Client: Which surface of the target, YhjD from Bacillales, does this nanobody cover?

Target sequence: MTRIPEHDRNMIEKAIYLPMVITIFNLDLAVIEKSSFKLKKPYQELVEEALRIVQQELTVVRSFLRKENIKVSEMKRDKDFTMYSFIYKGFEEHHNYFNPRLRNKTEELLAYYLVKRLYEQ

Starting nanobody: QLQLQESGPGLVKPSETLSLTCTVSGGSISNNLYIWGWIRQPPGKGLEWIGHIFYTGITDYEPSLENRVTISVDTSKNQFSLKLSSVTAADTAVYYCAREDLLDTYDHRGQGTLVTVSS

This is the structural model for those sequences.
């Protein structure tokens, strides 16, 4: 059943992707900290600023979902797919996402938050 | 193992500020993968979300409480805190601190502490 409006679907998908972005940025900060970069600080500051922006956007997304009484949960994951449960207006839907697509979208978002957002006015 | 423990006065006078601290042990509060939250349960009612904080200082609050609530973090003490101002009898509840994952799921919660608002 696909009764979820497009705007609400977009917010639900942000609730899936933004945590993945935060997880990767957190791992990358650990890599940078232990790295052999000659001057680490500018790279750390770039990732830390992107993290703060993603954390702020996740807060807005979760506030929206809470207000609309929408719940998103990861149900199971295998090598090819990750299944999510969306609870919306008392209905439960199961959505199976192709893992390479999740990875590709997450990479697009990393590039956006690190660099491309700086060129938007 | 990760543990959360609430502390603070169990009795608060009307119009004063309720102040609670959550001490985290067995893990670091300085962790981008988690959000540190406060919830409460008034007598005979369900759980109510108060707000939460990333250790970086980014907060979100329940809209009906937004004007009276402050959540803060002290990474040097591995603690986060709740202040709720101008309390009334309606603020009497069991208060819990909790760790939320990024999918808005509480995976650890304190034992809870009863706070009574009474003269």
């Amino acid at each position: 059943m696909t009764r979820i409006p497009e705007h609400d679907r977009n917010m639900i998908e942000k609730a899936i992707y933004l945590p993945m972005v935060i997880t990767i940025f957190n791992l990358d900060l650990a890599v940078i900290e232990k790295s052999s970069f000659k001057l680490k600080k500018p790279y750390q500051e770039l990732v830390e600023e992107a993290l703060r922006i993603v954390q702020q956007e996740l807060t807005v997304v979760r506030s929206f979902l809470r207000k609309e009484n929408i719940k998103v949960s990861e149900m199971k994951r295998d090598k090819d797919f990750t299944m999510y449960s969306f609870i919306y207006k008392g209905f439960e839907e199961h959505h199976n996402y192709f893992n390479p697509r999740l990875r590709n979208k997450t990479e697009e978002l990393l590039a956006y938050y690190l660099v491309k957002r700086l060129y938007e006015q | 193992q990760l543990q959360l423990q609430e502390s603070g006065p169990g009795l608060v006078k009307p119009s004063e500020t309720l102040s609670l601290t959550c001490t985290v042990s067995g893990g670091s509060i300085s962790n981008n993968l988690y959000i540190w939250g406060w919830i409460r349960q008034p007598p005979g009612k369900g759980l109510e979300w108060i707000g939460h904080i990333f250790y970086t200082g980014i907060t979100d609050y329940e809209p009906s409480l937004e004007n009276r609530v402050t959540i803060s973090v002290d990474t040097s003490k591995n603690q986060f805190s709740l202040k709720l101002s101008s309390v009334t009898a309606a603020d009497t509840a069991v208060y819990y601190c909790a760790r939320e994952d990024l999918l808005d799921t509480y995976d650890h919660r304190g034992q809870g502490t009863l706070v009574t608002v009474s003269s």

Consultant: It covers a largely helical face, with target P19, I22, T23 and N26 on one side and the stretch from L51 to R66 on the other. The structures and outcomes here are all computed, and none is measured. Numbering runs sequentially along each chain, with no antibody scheme.

Client: What does the replacement D60→N do in the binder's CDR2?

Consultant: It is expected to hurt, so the start remains the running best. Binder D60 rests against target T59 and forms a salt bridge with R66, whereas the candidate cannot be placed reliably. Asparagine is similar in size but neutral, which suggests that the charge matters.

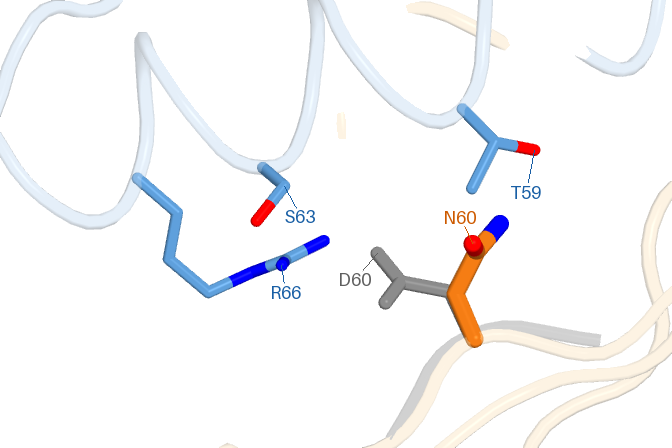
D60→N is overlaid on the earlier pose, with the old side chain gray, the new one orange and target T59, S63 and R66 blue. Dashes in these pictures mark polar contacts in a single prediction; the description keeps to bonds found in a majority of the models.

Client: And D104→G in CDR3?

Consultant: The modelled interface improves greatly, and this becomes the running best. Aspartate lies against target R62 and forms a salt bridge with it, while glycine only grazes it. Elsewhere, binder L33 gains contact with target I22. Losing a salt bridge hardly explains a benefit, but glycine's small size and flexible backbone may let the loop settle better.

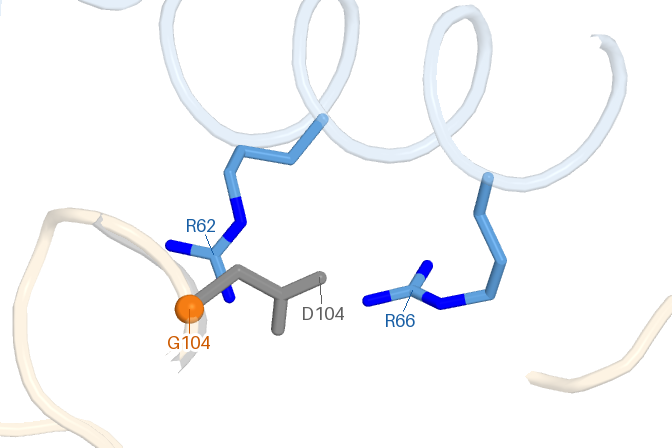
D104→G is shown with target R62 and R66.

Client: With G104 in place, what about D101→A in the same loop?

Consultant: That is predicted to be very damaging, so D101 stays. In the running best it only brushes target R62, yet the alanine candidate has no dependable binding position. The contacts do not account for this; perhaps the aspartate supports the loop's shape.

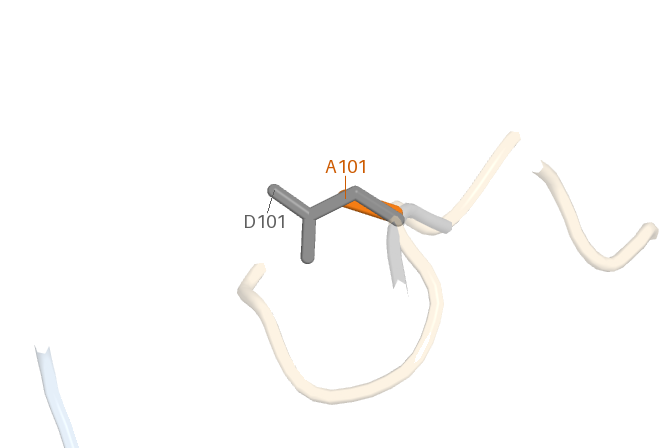
D101→A is overlaid on the earlier pose, with no target residue near enough to draw.

Client: How does F54→L in CDR2 fare?

Consultant: This candidate is predicted to bind much more weakly and is set aside. Binder F54 lies against target Q55, and with leucine the arrangement of the complex becomes uncertain. A broad, flat ring probably covers the glutamine better than a smaller, branched side chain.

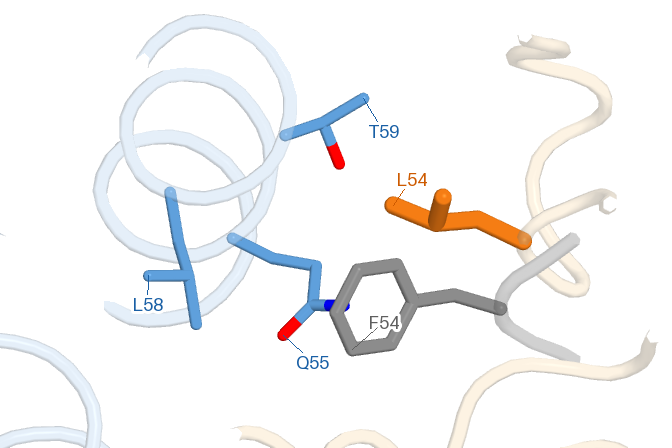
F54→L appears beside target Q55, L58 and T59.

Client: What happens with L102→M in CDR3?

Consultant: The modelled interface deteriorates sharply, so leucine is kept. L102 sits on a nonpolar patch of target P19, I22 and L58, and its backbone hydrogen-bonds to R62. Methionine retains P19 and I22 but loses L58 and the backbone bond. Although also hydrophobic, its longer, unbranched chain seems to fit the patch less well.

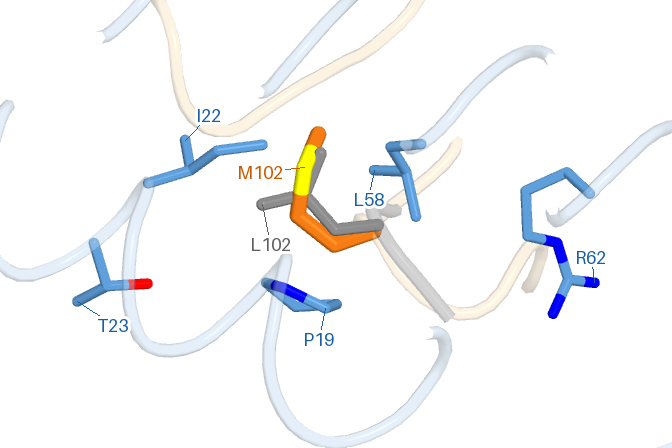
L102→M is shown among target P19, I22, T23, L58 and R62.

Client: And L102→Y at that position?

Consultant: It is expected to hurt badly, and the running best is unchanged. Leucine's fit against target P19, I22 and L58 gives way to a complex with no clear arrangement. A rigid ring with a polar tip may be too bulky for that patch.

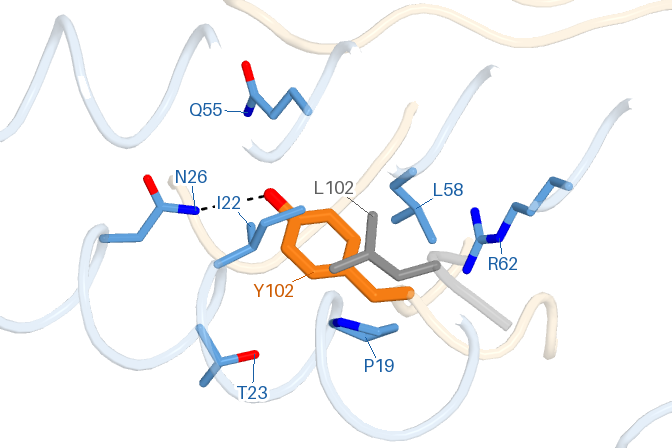
L102→Y is drawn with target residues including P19, I22, L58 and R62.

Client: What does L33→Y do in CDR1?

Consultant: Much weaker binding is predicted, so L33 remains. Leucine touches target I22, T23 and N26; tyrosine keeps T23 and N26 but loses I22. The larger ring plausibly cannot nestle against that nonpolar side chain as leucine does.

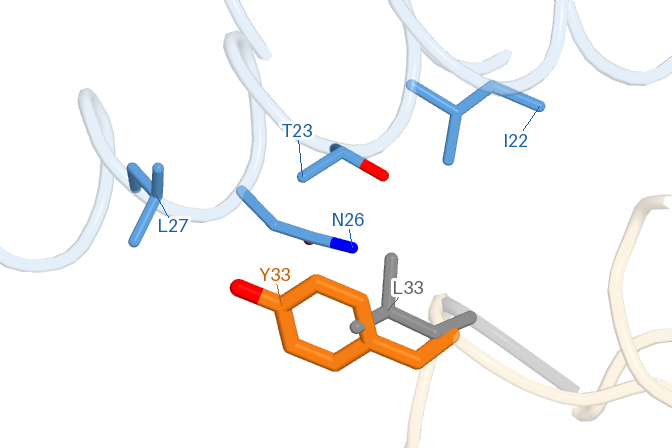
L33→Y appears with target I22, T23, N26 and L27.

Client: How about E100→D in CDR3?

Consultant: The replacement is predicted to be highly damaging and is dropped. Binder E100 forms a salt bridge with target R62, while the aspartate candidate has no trustworthy placement. The charge is the same but the chain is one carbon shorter, so reach is the likely issue.

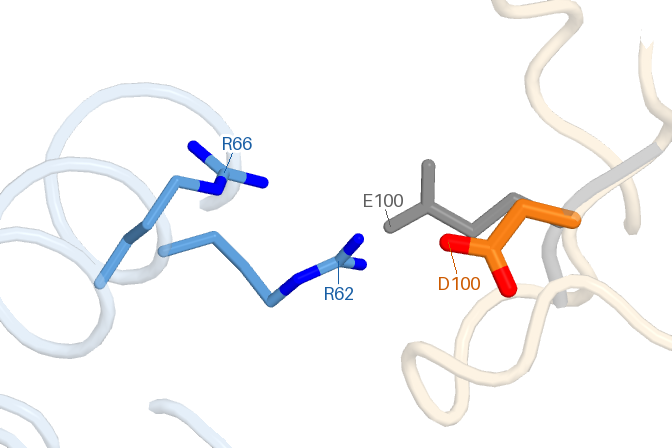
E100→D is overlaid on the earlier pose near target R62 and R66.

Client: What comes of I35→Y in CDR1?

Consultant: It is expected to help, and Y35 joins G104 in the running best. Isoleucine scarcely reaches target R62, whereas tyrosine hydrogen-bonds to both the side chain and backbone of target T59. Its length and hydroxyl appear to suit this polar spot.

The neighbours also adjust. Binder I58 gains contact with target T59, while binder D60 leaves T59 and hydrogen-bonds to target S63. The backbone bond to target R62 passes from binder L102 to L103, and binder E100 loses its salt bridge to R62. The benefit may reflect this whole rearrangement.

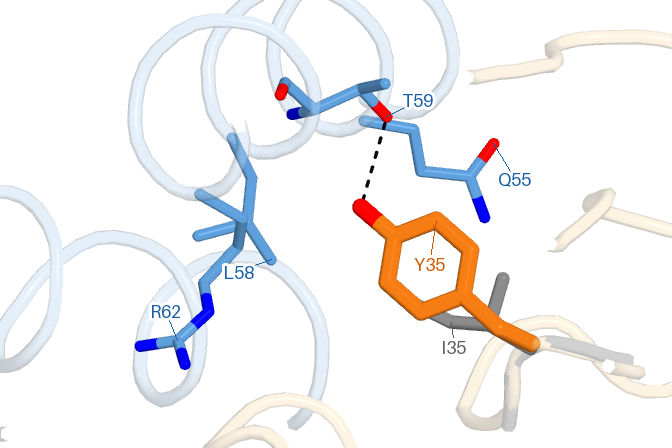
I35→Y is shown with target Q55, L58, T59 and R62.

Client: On that background, what about N32→L, also in CDR1?

Consultant: The modelled interface deteriorates severely, and N32 is retained. Asparagine hydrogen-bonds to target N26, touches L51 and bonds to Q55 through its backbone. With leucine, no convincing complex emerges. Leucine could suit the nonpolar L51, but its side chain cannot hydrogen-bond to N26, which may explain the loss.

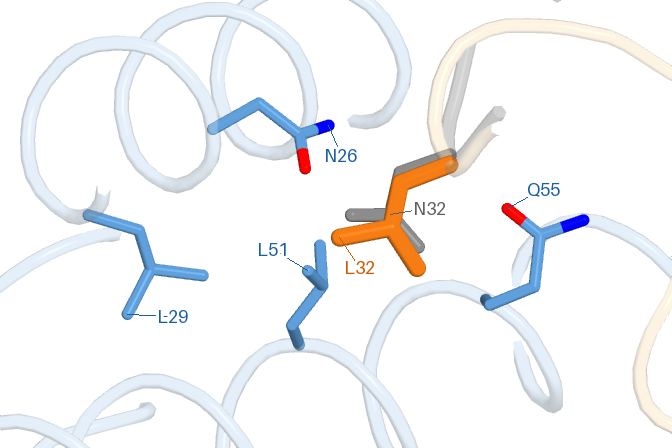
N32→L is drawn beside target N26, L29, L51 and Q55.

Client: And T56→E in CDR2?

Consultant: This candidate is predicted to bind far more weakly, so threonine stays. T56 makes only marginal contact with target Q55 in the running best, yet glutamate leaves the binder's position unresolved. The contacts offer little explanation, though a longer, charged chain may be hard to accommodate.

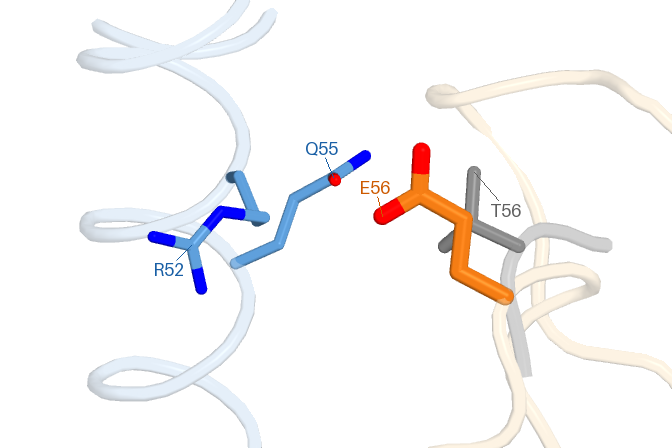
T56→E appears with target R52 and Q55.

Client: What is the effect of L102→I in CDR3?

Consultant: It is expected to hurt greatly and is not carried forward. Leucine still rests on target P19, I22 and L58, but its isomer gives no reliable complex. Isoleucine branches closer to the backbone. Taken with methionine and tyrosine, this suggests that the patch selects for leucine's shape as well as its hydrophobicity.

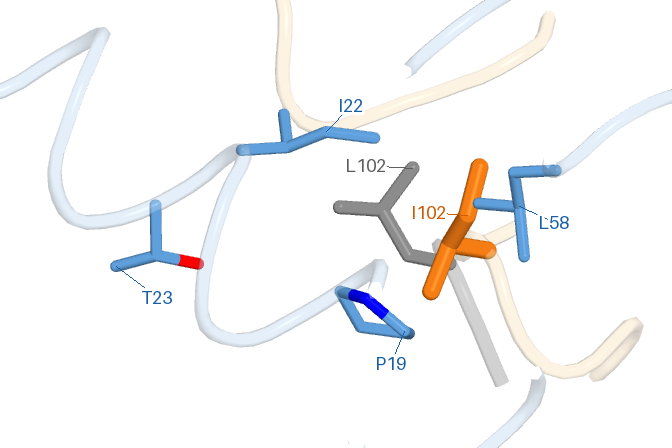
L102→I is overlaid on the earlier pose beside target P19, I22, T23 and L58.

Client: How does T105→D in CDR3 compare?

Consultant: It is predicted to be advantageous, and the running best now carries Y35, G104 and D105. Threonine has no consistent contact with the target, while aspartate forms a salt bridge with K71 on a target strand. Pairing with that positive charge probably extends the interface beyond the helices.

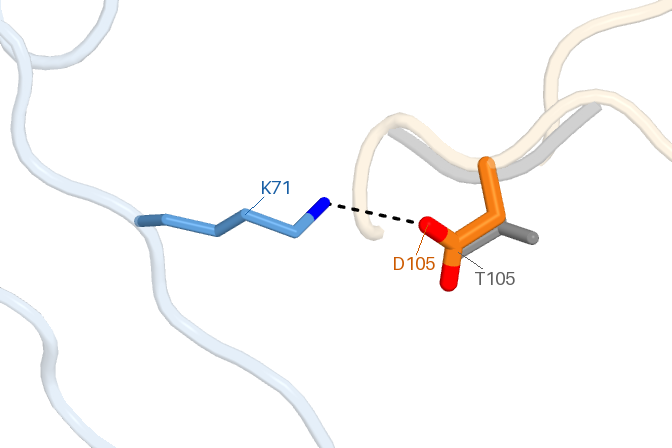
T105→D is shown with target K71.

Client: What about F54→W in CDR2?

Consultant: Weaker binding is predicted, so F54 is kept. Like phenylalanine, tryptophan lies against target Q55, and it adds hydrogen bonds to the Q55 backbone and to target T59. However, binder I58 loses its contact with Q55. The bigger ring may disturb its neighbour at a cost that the new bonds do not repay.

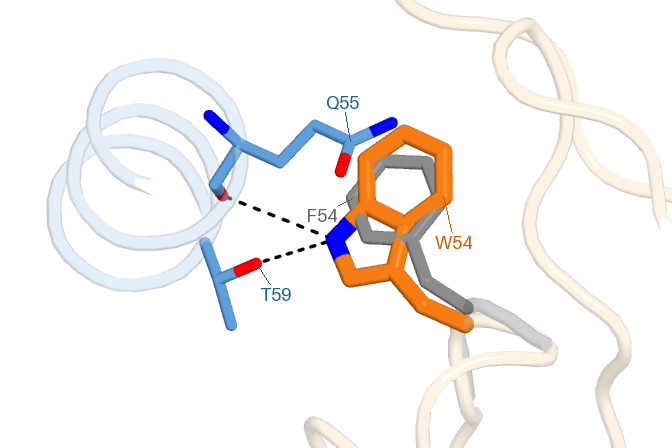
F54→W is drawn with target Q55 and T59.

Client: And I58→T in the same loop?

Consultant: The modelled interface deteriorates greatly, leaving the running best as it is. Binder I58 spans target Q55, Q56 and T59, and the threonine candidate finds no well-defined position. Those polar target residues also have carbon surfaces, which the larger, nonpolar isoleucine presumably covers better.

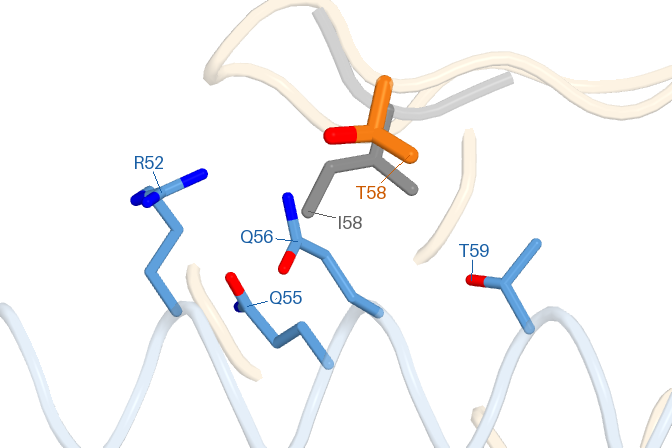
I58→T is overlaid on the earlier pose with target R52, Q55, Q56 and T59.

Client: What does L33→I do in CDR1?

Consultant: It is predicted to be severely damaging, so leucine stays. L33 contacts target I22 and N26, whereas with isoleucine the binding geometry is uncertain. Since tyrosine also fares poorly here, a close match of shape seems necessary.

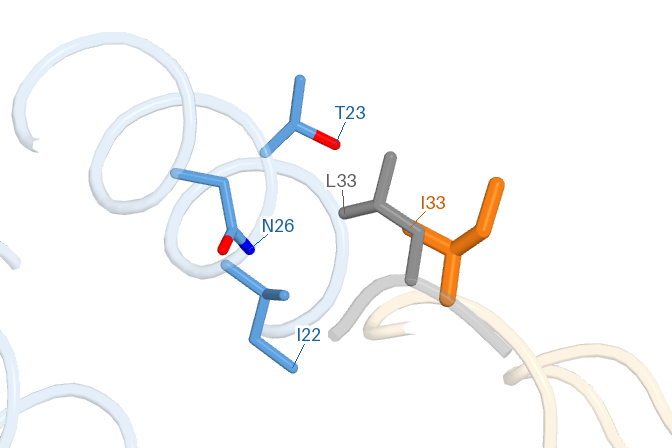
L33→I appears beside target I22, T23 and N26.

Client: Which candidate ranks highest overall?

Consultant: The one combining I35→Y, D104→G and T105→D. It is predicted to bind much more tightly than the start, and its interface is modelled with confidence.

Its sequence is: QLQLQESGPGLVKPSETLSLTCTVSGGSISNNLYYWGWIRQPPGKGLEWIGHIFYTGITDYEPSLENRVTISVDTSKNQFSLKLSSVTAADTAVYYCAREDLLGDYDHRGQGTLVTVSS

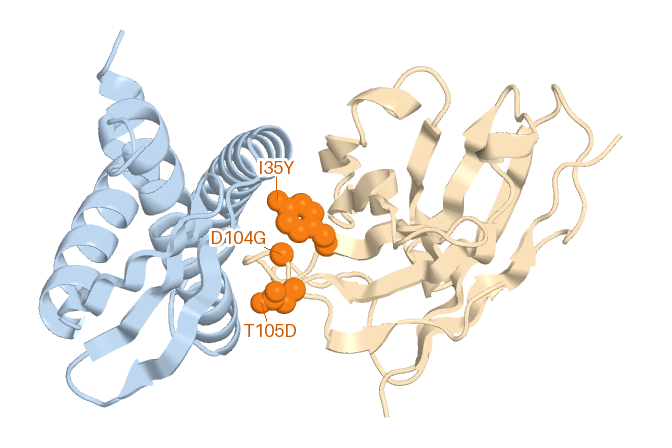
The whole final complex shows the target in pale blue and the binder in pale orange, with side chains that differ from the start as orange spheres.

Client: So what does this target want from a binder?

Consultant: The predictions favor closely fitted nonpolar side chains at the centre: binder L102 on target P19, I22 and L58, binder L33 on target I22 and N26, binder F54 on target Q55, and binder I58 across target Q55, Q56 and T59. Framework W49 rests on target R66, though no candidate tests it.

Around these, they favor polar partners with suitable reach. Binder N32 hydrogen-bonds to target N26 and Q55, binder Y35 to target T59, binder D60 to target S63, and the backbone of binder L103 to target R62. The binder's acidic E100 and D105 pair with target R66 and K71 respectively in the final model, and glycine is preferred to aspartate at 104.

The predictions argue against reshaping leucine 33 or 102, shrinking or enlarging F54, shortening E100 or I58, neutralizing D60 and making N32 nonpolar. They also favor keeping D101 and T56, so sparse contact does not make a position free to change, just as an extra hydrogen bond or salt bridge does not guarantee a better modelled interface.